The target is an NTP transferase domain-containing protein from an Omnitrophica bacterium.

Target sequence: MSKIIGAILCGGEGRTAGCHKAGLVQPNGLTIIENIYNAIDTFCQETVLVGHAQDVPDSLGHLKNVPDNYSHCGPMGALEAILNSDLGDLYMIAPCQEYAADPRIYDLLLMHEKEAPLVVRQAGQTFPLLGLFPANLRTLATQHIAYDTLELNSFLQISGAGRLDLPLPATGGEPVPERSRNLNV

Starting minibinder sequence: MSWSDYFSYVLIVFYEDGTKVEFSLSEKVAQAALKDIEKGRPFKFNLDIDPNKKIKKAEVKEKEKQ

In silico complex, binder last:
């Protein structure tokens, strides 16, 4: 069984990145980052924070933090850092966003672990920071940094990452709030 | 498609007011949530559980095949 490490990408280069919203309280009384942690950690041997997260609640103050190895490389820098961390064989990666707080996403990714690398897709939109990434991509990630190829879509294409389709938002039965936002920068 | 197309189990949460909510989940997630409820621990998942309602009980059942 592969050693699966959860990684919450909370360190943006800008203060308006998702990490400044990590402390916002959701209807269940927990912060966004706490909800993501609870969802992803269920499926992982350990969960860590990547980058410089602000407003991390005390309940998560004990988590390891993996800093970026290269400054000013955006989300590609965070991917490079976790893939080169030597923490595990497989990385379950999530951005610090409300849409990443559903445990069913990680449950489904784990059911398809043999198809990794995988990222999720919903309503035709790919979420390149929400997925399952094998450790063997570490060299490719560092090469993307070294050649200043920082676009996540290029990394996904060259790595051969598949797409795991999520259910469409808010249909049938009881409505589910669809507050997901994709911050593809 | 829906979450029910992916998962074979249902977590059923009964509230003390007589209402209920159901979630299609894997067995692992459903049993973990049931364990939290039975031990009186806070429900840790950000599922659509009403935080203003008291939970009476919960059950996990496997869906019938087909």
């Amino acid at each position: 069984m592969s050693k699966i490490i959860g990684a919450i990408l909370c360190g943006g280069e800008g203060r308006t990145a998702g990490c400044h919203k990590a402390g916002l309280v959701q209807p269940n009384g927990l912060t966004i980052i706490e909800n993501i942690y609870n969802a992803i950690d269920t499926f992982c041997q350990e969960t860590v924070l990547v980058g410089h997260a602000q407003d991390v609640p005390d309940s998560l103050g004990h988590l390891k933090n993996v800093p970026d190895n290269y400054s000013h490389c955006g989300p590609m820098g965070a991917l490079e850092a976790i893939l080169n961390s030597d923490l595990g064989d497989l990385y379950m990666i999530a951005p610090c966003q409300e849409y990443a707080a559903d445990p069913r996403i990680y449950d489904l990714l784990l059911m398809h672990e043999k198809e990794a690398p995988l990222v999720v897709r919903q309503a035709g939109q790919t979420f390149p920071l929400l997925g399952l990434f094998p450790a063997n991509l570490r060299t490719l990630a560092t090469q993307h940094i070294a050649y200043d190829t920082l676009e996540l879509n290029s990394f996904l294409q060259i790595s051969g990452a598949g797409r795991l389709d999520l259910p469409l938002p808010a249909t049938g039965g009881e409505p589910v709030p669809e507050r997901s936002r994709n911050l593809n920068v | 498609m829906s979450w029910s197309d992916y998962f074979s189990y249902v977590l059923i949460v009964f509230y003390e007011d007589g209402t209920k909510v159901e979630f299609s989940l894997s067995e692992k997630v459903a049993q973990a949530a049931l364990k939290d409820i039975e031990k009186g621990r806070p429900f840790k998942f950000n599922l659509d559980i009403d935080p203003n309602k008291k939970i009476k009980k919960a059950e996990v059942k496997e869906k019938e095949k087909q």

All structures and binding effects described here come from computation rather than measurement.

Q: Does Trp3→Lys/Lys28→Tyr make the binder bind the target better?

A: No, it is predicted to bind worse. The binder's loop residue Trp3 rests against target Arg104, Ile105 and Pro167, while its helix residue Lys28 only grazes target Thr42. The variant cannot be placed reliably, so its contacts are unknown. Trading a broad ring for a positive charge near an arginine may hurt, but neither replacement is tested alone. The starting design remains the incumbent, the best so far.

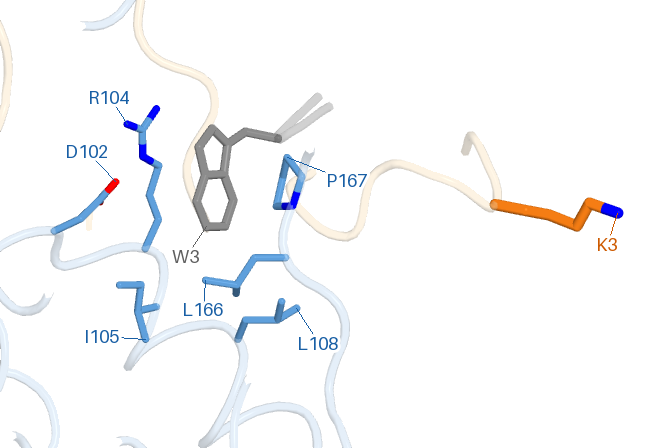
Trp3→Lys laid onto the earlier pose near target Arg104, Ile105 and Pro167, with the old side chain gray, the new one orange and target residues blue. In every panel, a dashed line is a polar contact in that particular model; the description keeps to bonds found in a majority of the models.

Q: Would Phe45→Tyr be considered an affinity-maturing change?

A: Yes, predicted affinity improves. In a binder loop, Phe45 lies against target Ala39 and Pro103. Tyrosine keeps both contacts, reaches target Asn38 and hydrogen-bonds to target Thr42. Its hydroxyl seems to suit the polar rim of this small hydrophobic patch. Tyr45 is carried forward.

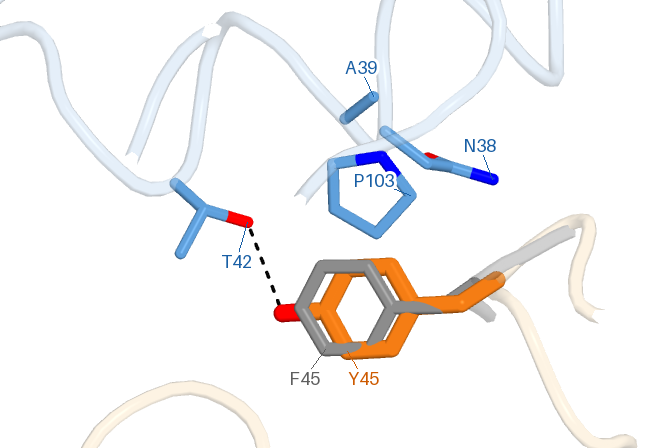
Phe45→Tyr with target Asn38, Ala39, Thr42 and Pro103.

Q: If Glu22→Thr/Leu25→Phe went into the binder, would the complex be more or less stable?

A: More stable, as modelled. Both positions lie in the binder's second strand. Glu22 has no lasting contact, whereas Thr22 pairs backbone to backbone with target Glu174 and makes another hydrogen bond to that backbone. Phe25, like leucine, leans on target Arg104. Binder Tyr9, Val10 and Ile12 gain contacts with target Leu183, Pro177 and Val176 respectively, though Tyr45 loses its hydrogen bond. The broader interface probably explains the gain, and both replacements stay.

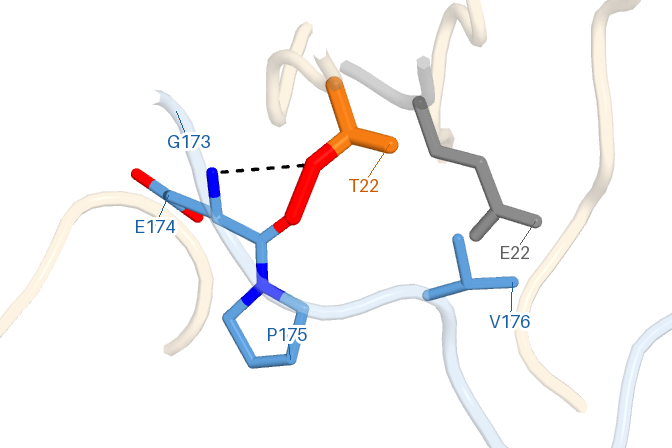
Glu22→Thr beside target Gly173 through Val176.

Q: What consequence does Thr22→Ile/Tyr45→Trp have for binding?

A: Predicted binding becomes much weaker. Ile22 loses the hydrogen bonds to target Glu174 and merely brushes Val176. The bulkier Trp45 meets target Thr42 and Pro103 but gives up Asn38 and Ala39. The binder shifts, gaining contacts with target Asp107 while losing those made by its own Tyr9, Val10 and Ile12. Either replacement could be responsible, and the incumbent stands.

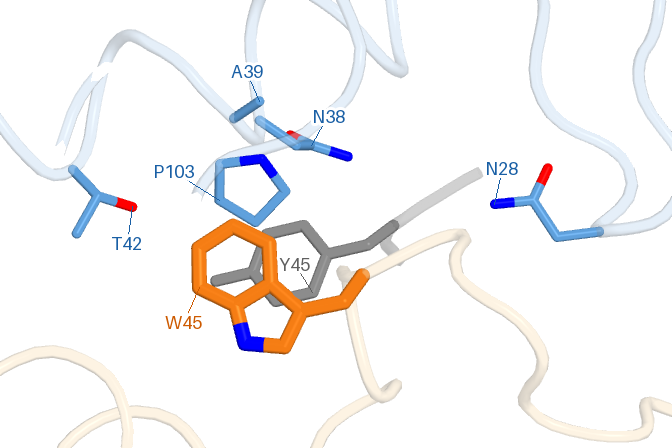
Tyr45→Trp among target Asn38, Ala39, Thr42 and Pro103.

Q: Would ordering Phe23→His/Phe43→Pro/Asn46→Gln give me a better binder than I have now?

A: Yes, a better one is predicted. Binder strand position 23 has no persistent contact either way. In the binder's loop, Pro43 loses a backbone hydrogen bond to target Asn28, and Gln46 keeps target Asn35 but releases Gln26. Contacts with target Ile105 and Asp102 also go, as does binder Ser24's bond to target Glu174. Binder Tyr45 regains its hydrogen bond to target Thr42, but the contacts do not readily explain the improvement. All three replacements enter the incumbent.

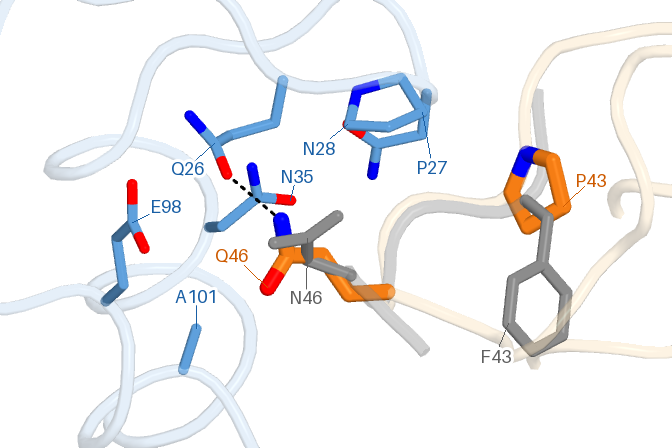
Asn46→Gln/Phe43→Pro near target Gln26, Asn28 and Asn35.

Q: If we make Leu34→Val/Glu64→Pro, do we lose affinity?

A: Yes, computed affinity falls. Leu34, in the binder's helix, lightly touches target Asn184, and loop residue Glu64 lies against target Arg179. Neither new residue holds a contact, and the binder moves. Removing a negative charge beside the arginine may contribute. The incumbent is unchanged.

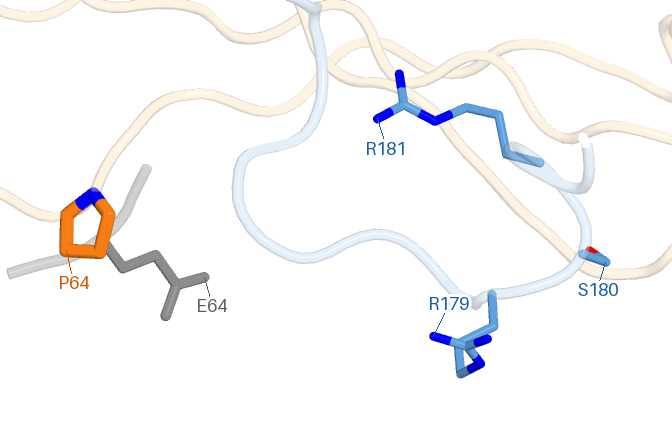
Glu64→Pro beside target Arg179, Ser180 and Arg181.

Q: Does Phe7→Tyr make the binder bind better?

A: No, it is predicted to bind far worse. The binder's loop residue Phe7 nestles against target Arg104, Asp107 and Met111. Tyrosine retains these and hydrogen-bonds to the backbone of target Arg104 and Leu108, yet the binder is displaced. Making room for the hydroxyl may cost more than those bonds return. Phe7 stays.

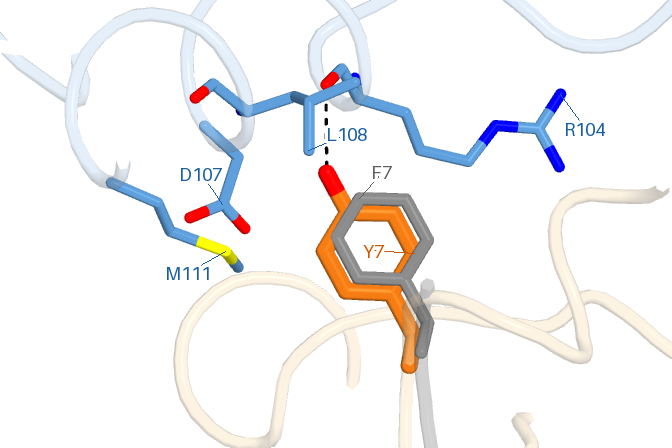
Phe7→Tyr with target Arg104, Asp107, Leu108 and Met111.

Q: Would Thr22→Leu/Val60→Asp count as affinity maturation?

A: No, predicted affinity erodes sharply. Binder Thr22 pairs with the backbone of target Glu174, while Val60, in the binder's third strand, uses its backbone to hydrogen-bond to target Leu183 and Asn184. No dependable arrangement emerges for the variant. Threonine and valine both favor extended strands, so replacing them may unsettle these pairings. Neither replacement is kept.

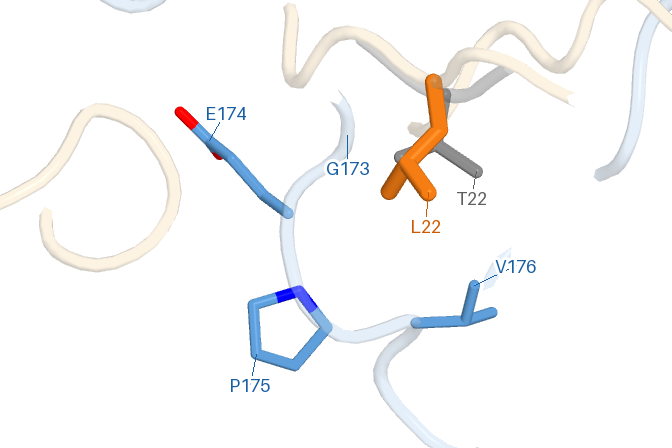
Thr22→Leu alongside target Gly173 through Val176.

Q: With Lys44→Val in the binder, would the complex be more or less stable?

A: Far less stable, by prediction. The binder's loop residue Lys44 lies against target Asn38 and hydrogen-bonds to it through its own backbone. With valine, the binder's placement becomes uncertain. A short side chain may fail to supply the same packing or loop shape. The incumbent keeps Lys44.

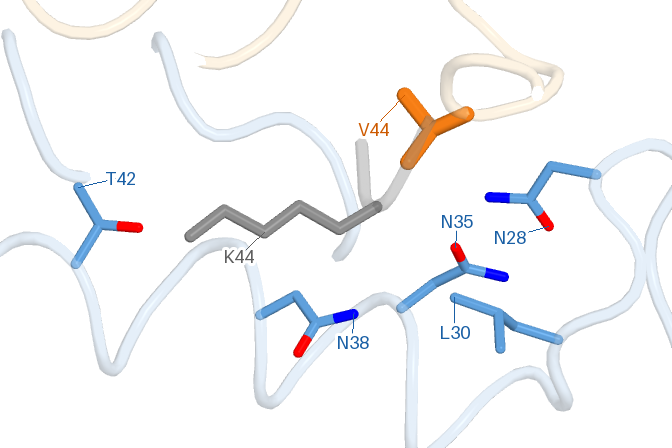
Lys44→Val laid onto the earlier pose near target Asn35, Asn38 and Thr42.

Q: What does Ser2→Glu/Thr22→Glu/Ser24→Asp do to binding?

A: Modelled binding weakens. Binder position 2 stays at the fringe, near target Pro167. In the second strand, Glu22 forfeits the bonds to target Glu174, and Asp24 only skims target Arg104, where serine makes a backbone hydrogen bond. The binder shifts, and its Tyr6 loses a bond to the backbone of target Asp165. Added negative charge may be unwelcome near target Glu174, though the three effects cannot be separated. The incumbent holds.

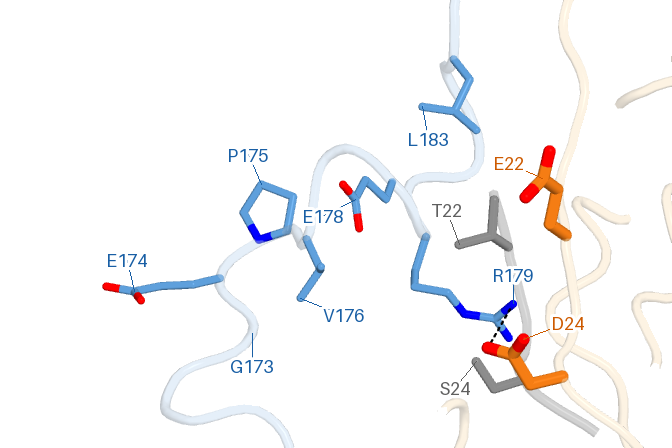
Thr22→Glu/Ser24→Asp near target Glu174, Val176, Glu178 and Arg179.

Q: Would ordering Val60→Phe give me a better binder than the incumbent?

A: No, a much worse one is expected. Binder Val60's backbone hydrogen bonds to target Leu183 and Asn184 disappear, and phenylalanine finds no stable contact in exchange. The large ring plausibly keeps the two backbones from lining up. Val60 is retained.

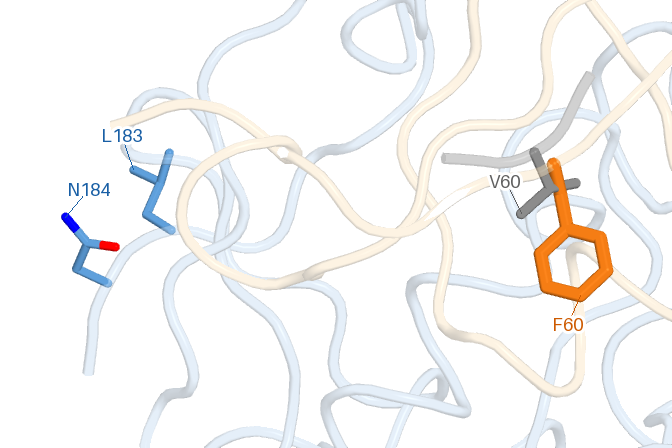
Val60→Phe with target Leu183 and Asn184.

Q: If we make Ser4→Lys/Lys44→Asn, do we lose affinity?

A: Yes, predicted affinity falls steeply. In the binder's opening loop, Lys4 makes fuller contact with target Glu174 than serine does. Asn44 leaves target Asn38 and bonds instead to the backbone of Asn35 and Ala101. The repositioned binder gains packing against target Phe43, Asn28 and Gln26, but loses hydrogen bonds to the backbone of Asp165 and Thr42. Its Tyr45 also parts from target Asn38. The new contacts apparently fail to compensate, and the incumbent remains.

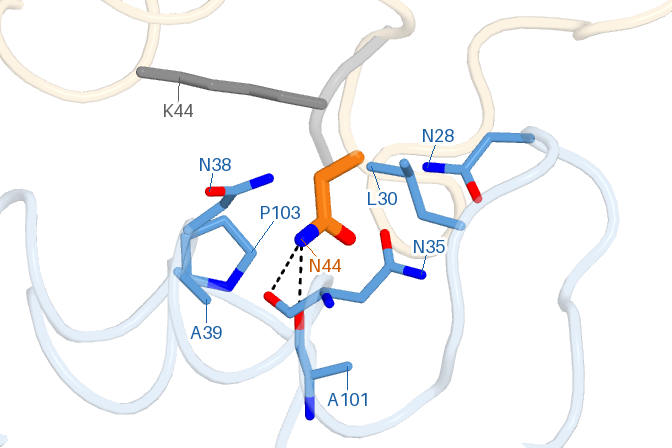
Lys44→Asn among target Asn35, Asn38 and Ala101.

Q: Does Pro42→Val/Lys63→Phe make the binder bind better?

A: Yes, predicted binding goes up. Both are binder loop positions. Val42 settles against target Asn28, which proline hardly reaches, and binder Tyr45 adds packing against target Thr42. Phe63 loses lysine's contact with target Pro177. A closer fit of the loop around Tyr45 may explain the gain, although neither replacement is isolated. Both join the incumbent.

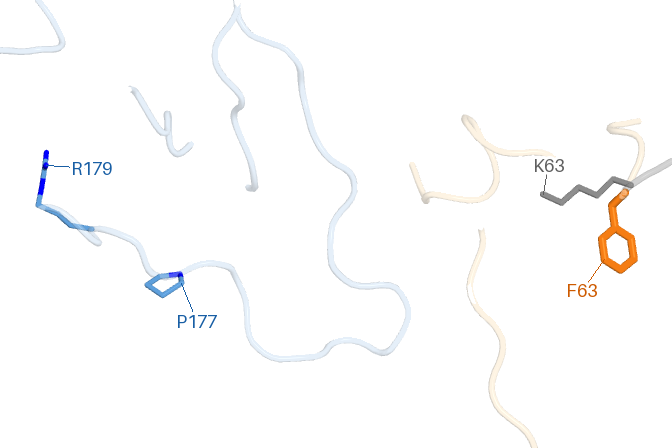
Lys63→Phe near target Pro177 and Arg179.

Q: Would Phe7→Gln/Val29→Ile be an affinity-maturing change?

A: No, it greatly erodes computed affinity. Binder Phe7 covers target Arg104, Asp107 and Met111, and Val29, in the binder's helix, sits against target Pro103. The variant's position is too uncertain to assign contacts. Glutamine removes an aromatic surface and isoleucine adds bulk, either of which could spoil the fit. Neither is adopted.

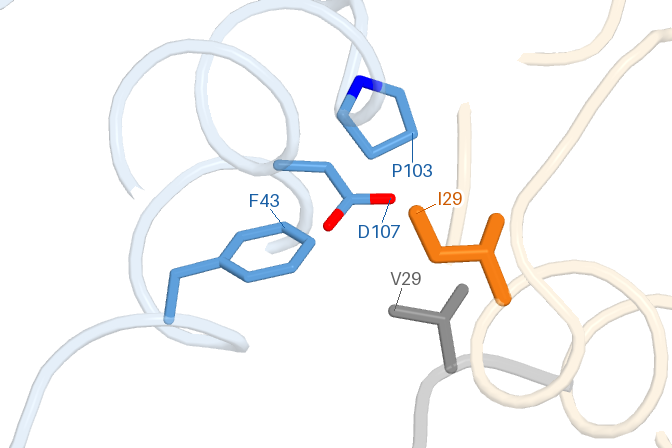
Val29→Ile with target Phe43, Pro103 and Asp107.

Q: If Lys44→Asn alone went into the binder, would the complex be more or less stable?

A: Much less stable, as modelled. Asn44 loses target Asn38 and only glances off Ala101 and Pro103. The binder shifts, and although its Ser24 gains a bond to target Glu174, its Tyr45 loses target Asn38, Ala39 and the hydrogen bond to Thr42. This suggests that Lys44 helps position its neighbor, and the incumbent is kept.

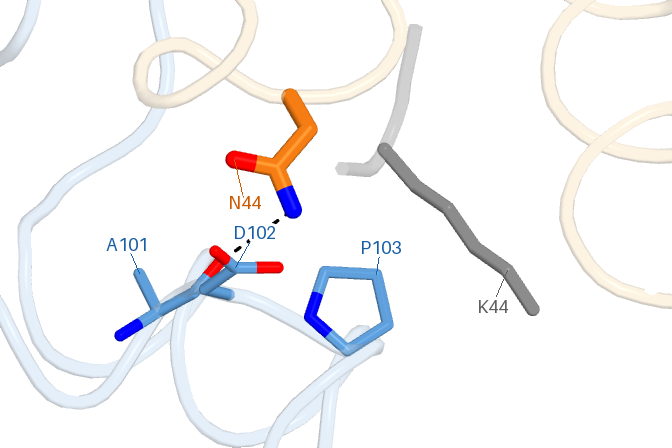
Lys44→Asn, with the old binder laid onto the new pose, near target Ala101, Asp102 and Pro103.

The best design overall carries Glu22→Thr/Phe23→His/Leu25→Phe/Pro42→Val/Phe43→Pro/Phe45→Tyr/Asn46→Gln/Lys63→Phe. Its interface is modelled with confidence, and it is predicted to bind far better than the starting design.

Final sequence: MSWSDYFSYVLIVFYEDGTKVTHSFSEKVAQAALKDIEKGRVPKYQLDIDPNKKIKKAEVKEFEKQ

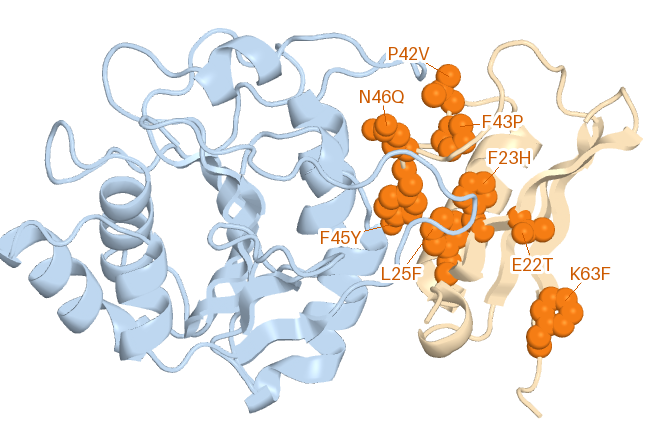
The final complex, with the target pale blue, the binder pale orange and side chains that differ from the start as orange spheres.

The predictions favor aromatic side chains at binder positions 3, 6 and 7, covering the target's helix from Arg104 to Met111 and nearby Pro167, with phenylalanine preferred to tyrosine at 7. Binder Phe25, Ser26 and Val29 add contacts along that helix. Against target Asn38, Ala39 and Thr42, they favor the long lysine at 44 and tyrosine's ring and hydroxyl at 45. They also favor compact, strand-forming residues where the backbones pair: valine at 60 and threonine at 22, though the evidence for 22 comes only from combined replacements.

They disfavor valine or asparagine at 44, a bulky ring at 60 and, less certainly, losing the rings at 3 and 7 or adding acids to the second strand. Extra hydrogen bonds are no assurance of better predicted binding when the binder has to shift to make them.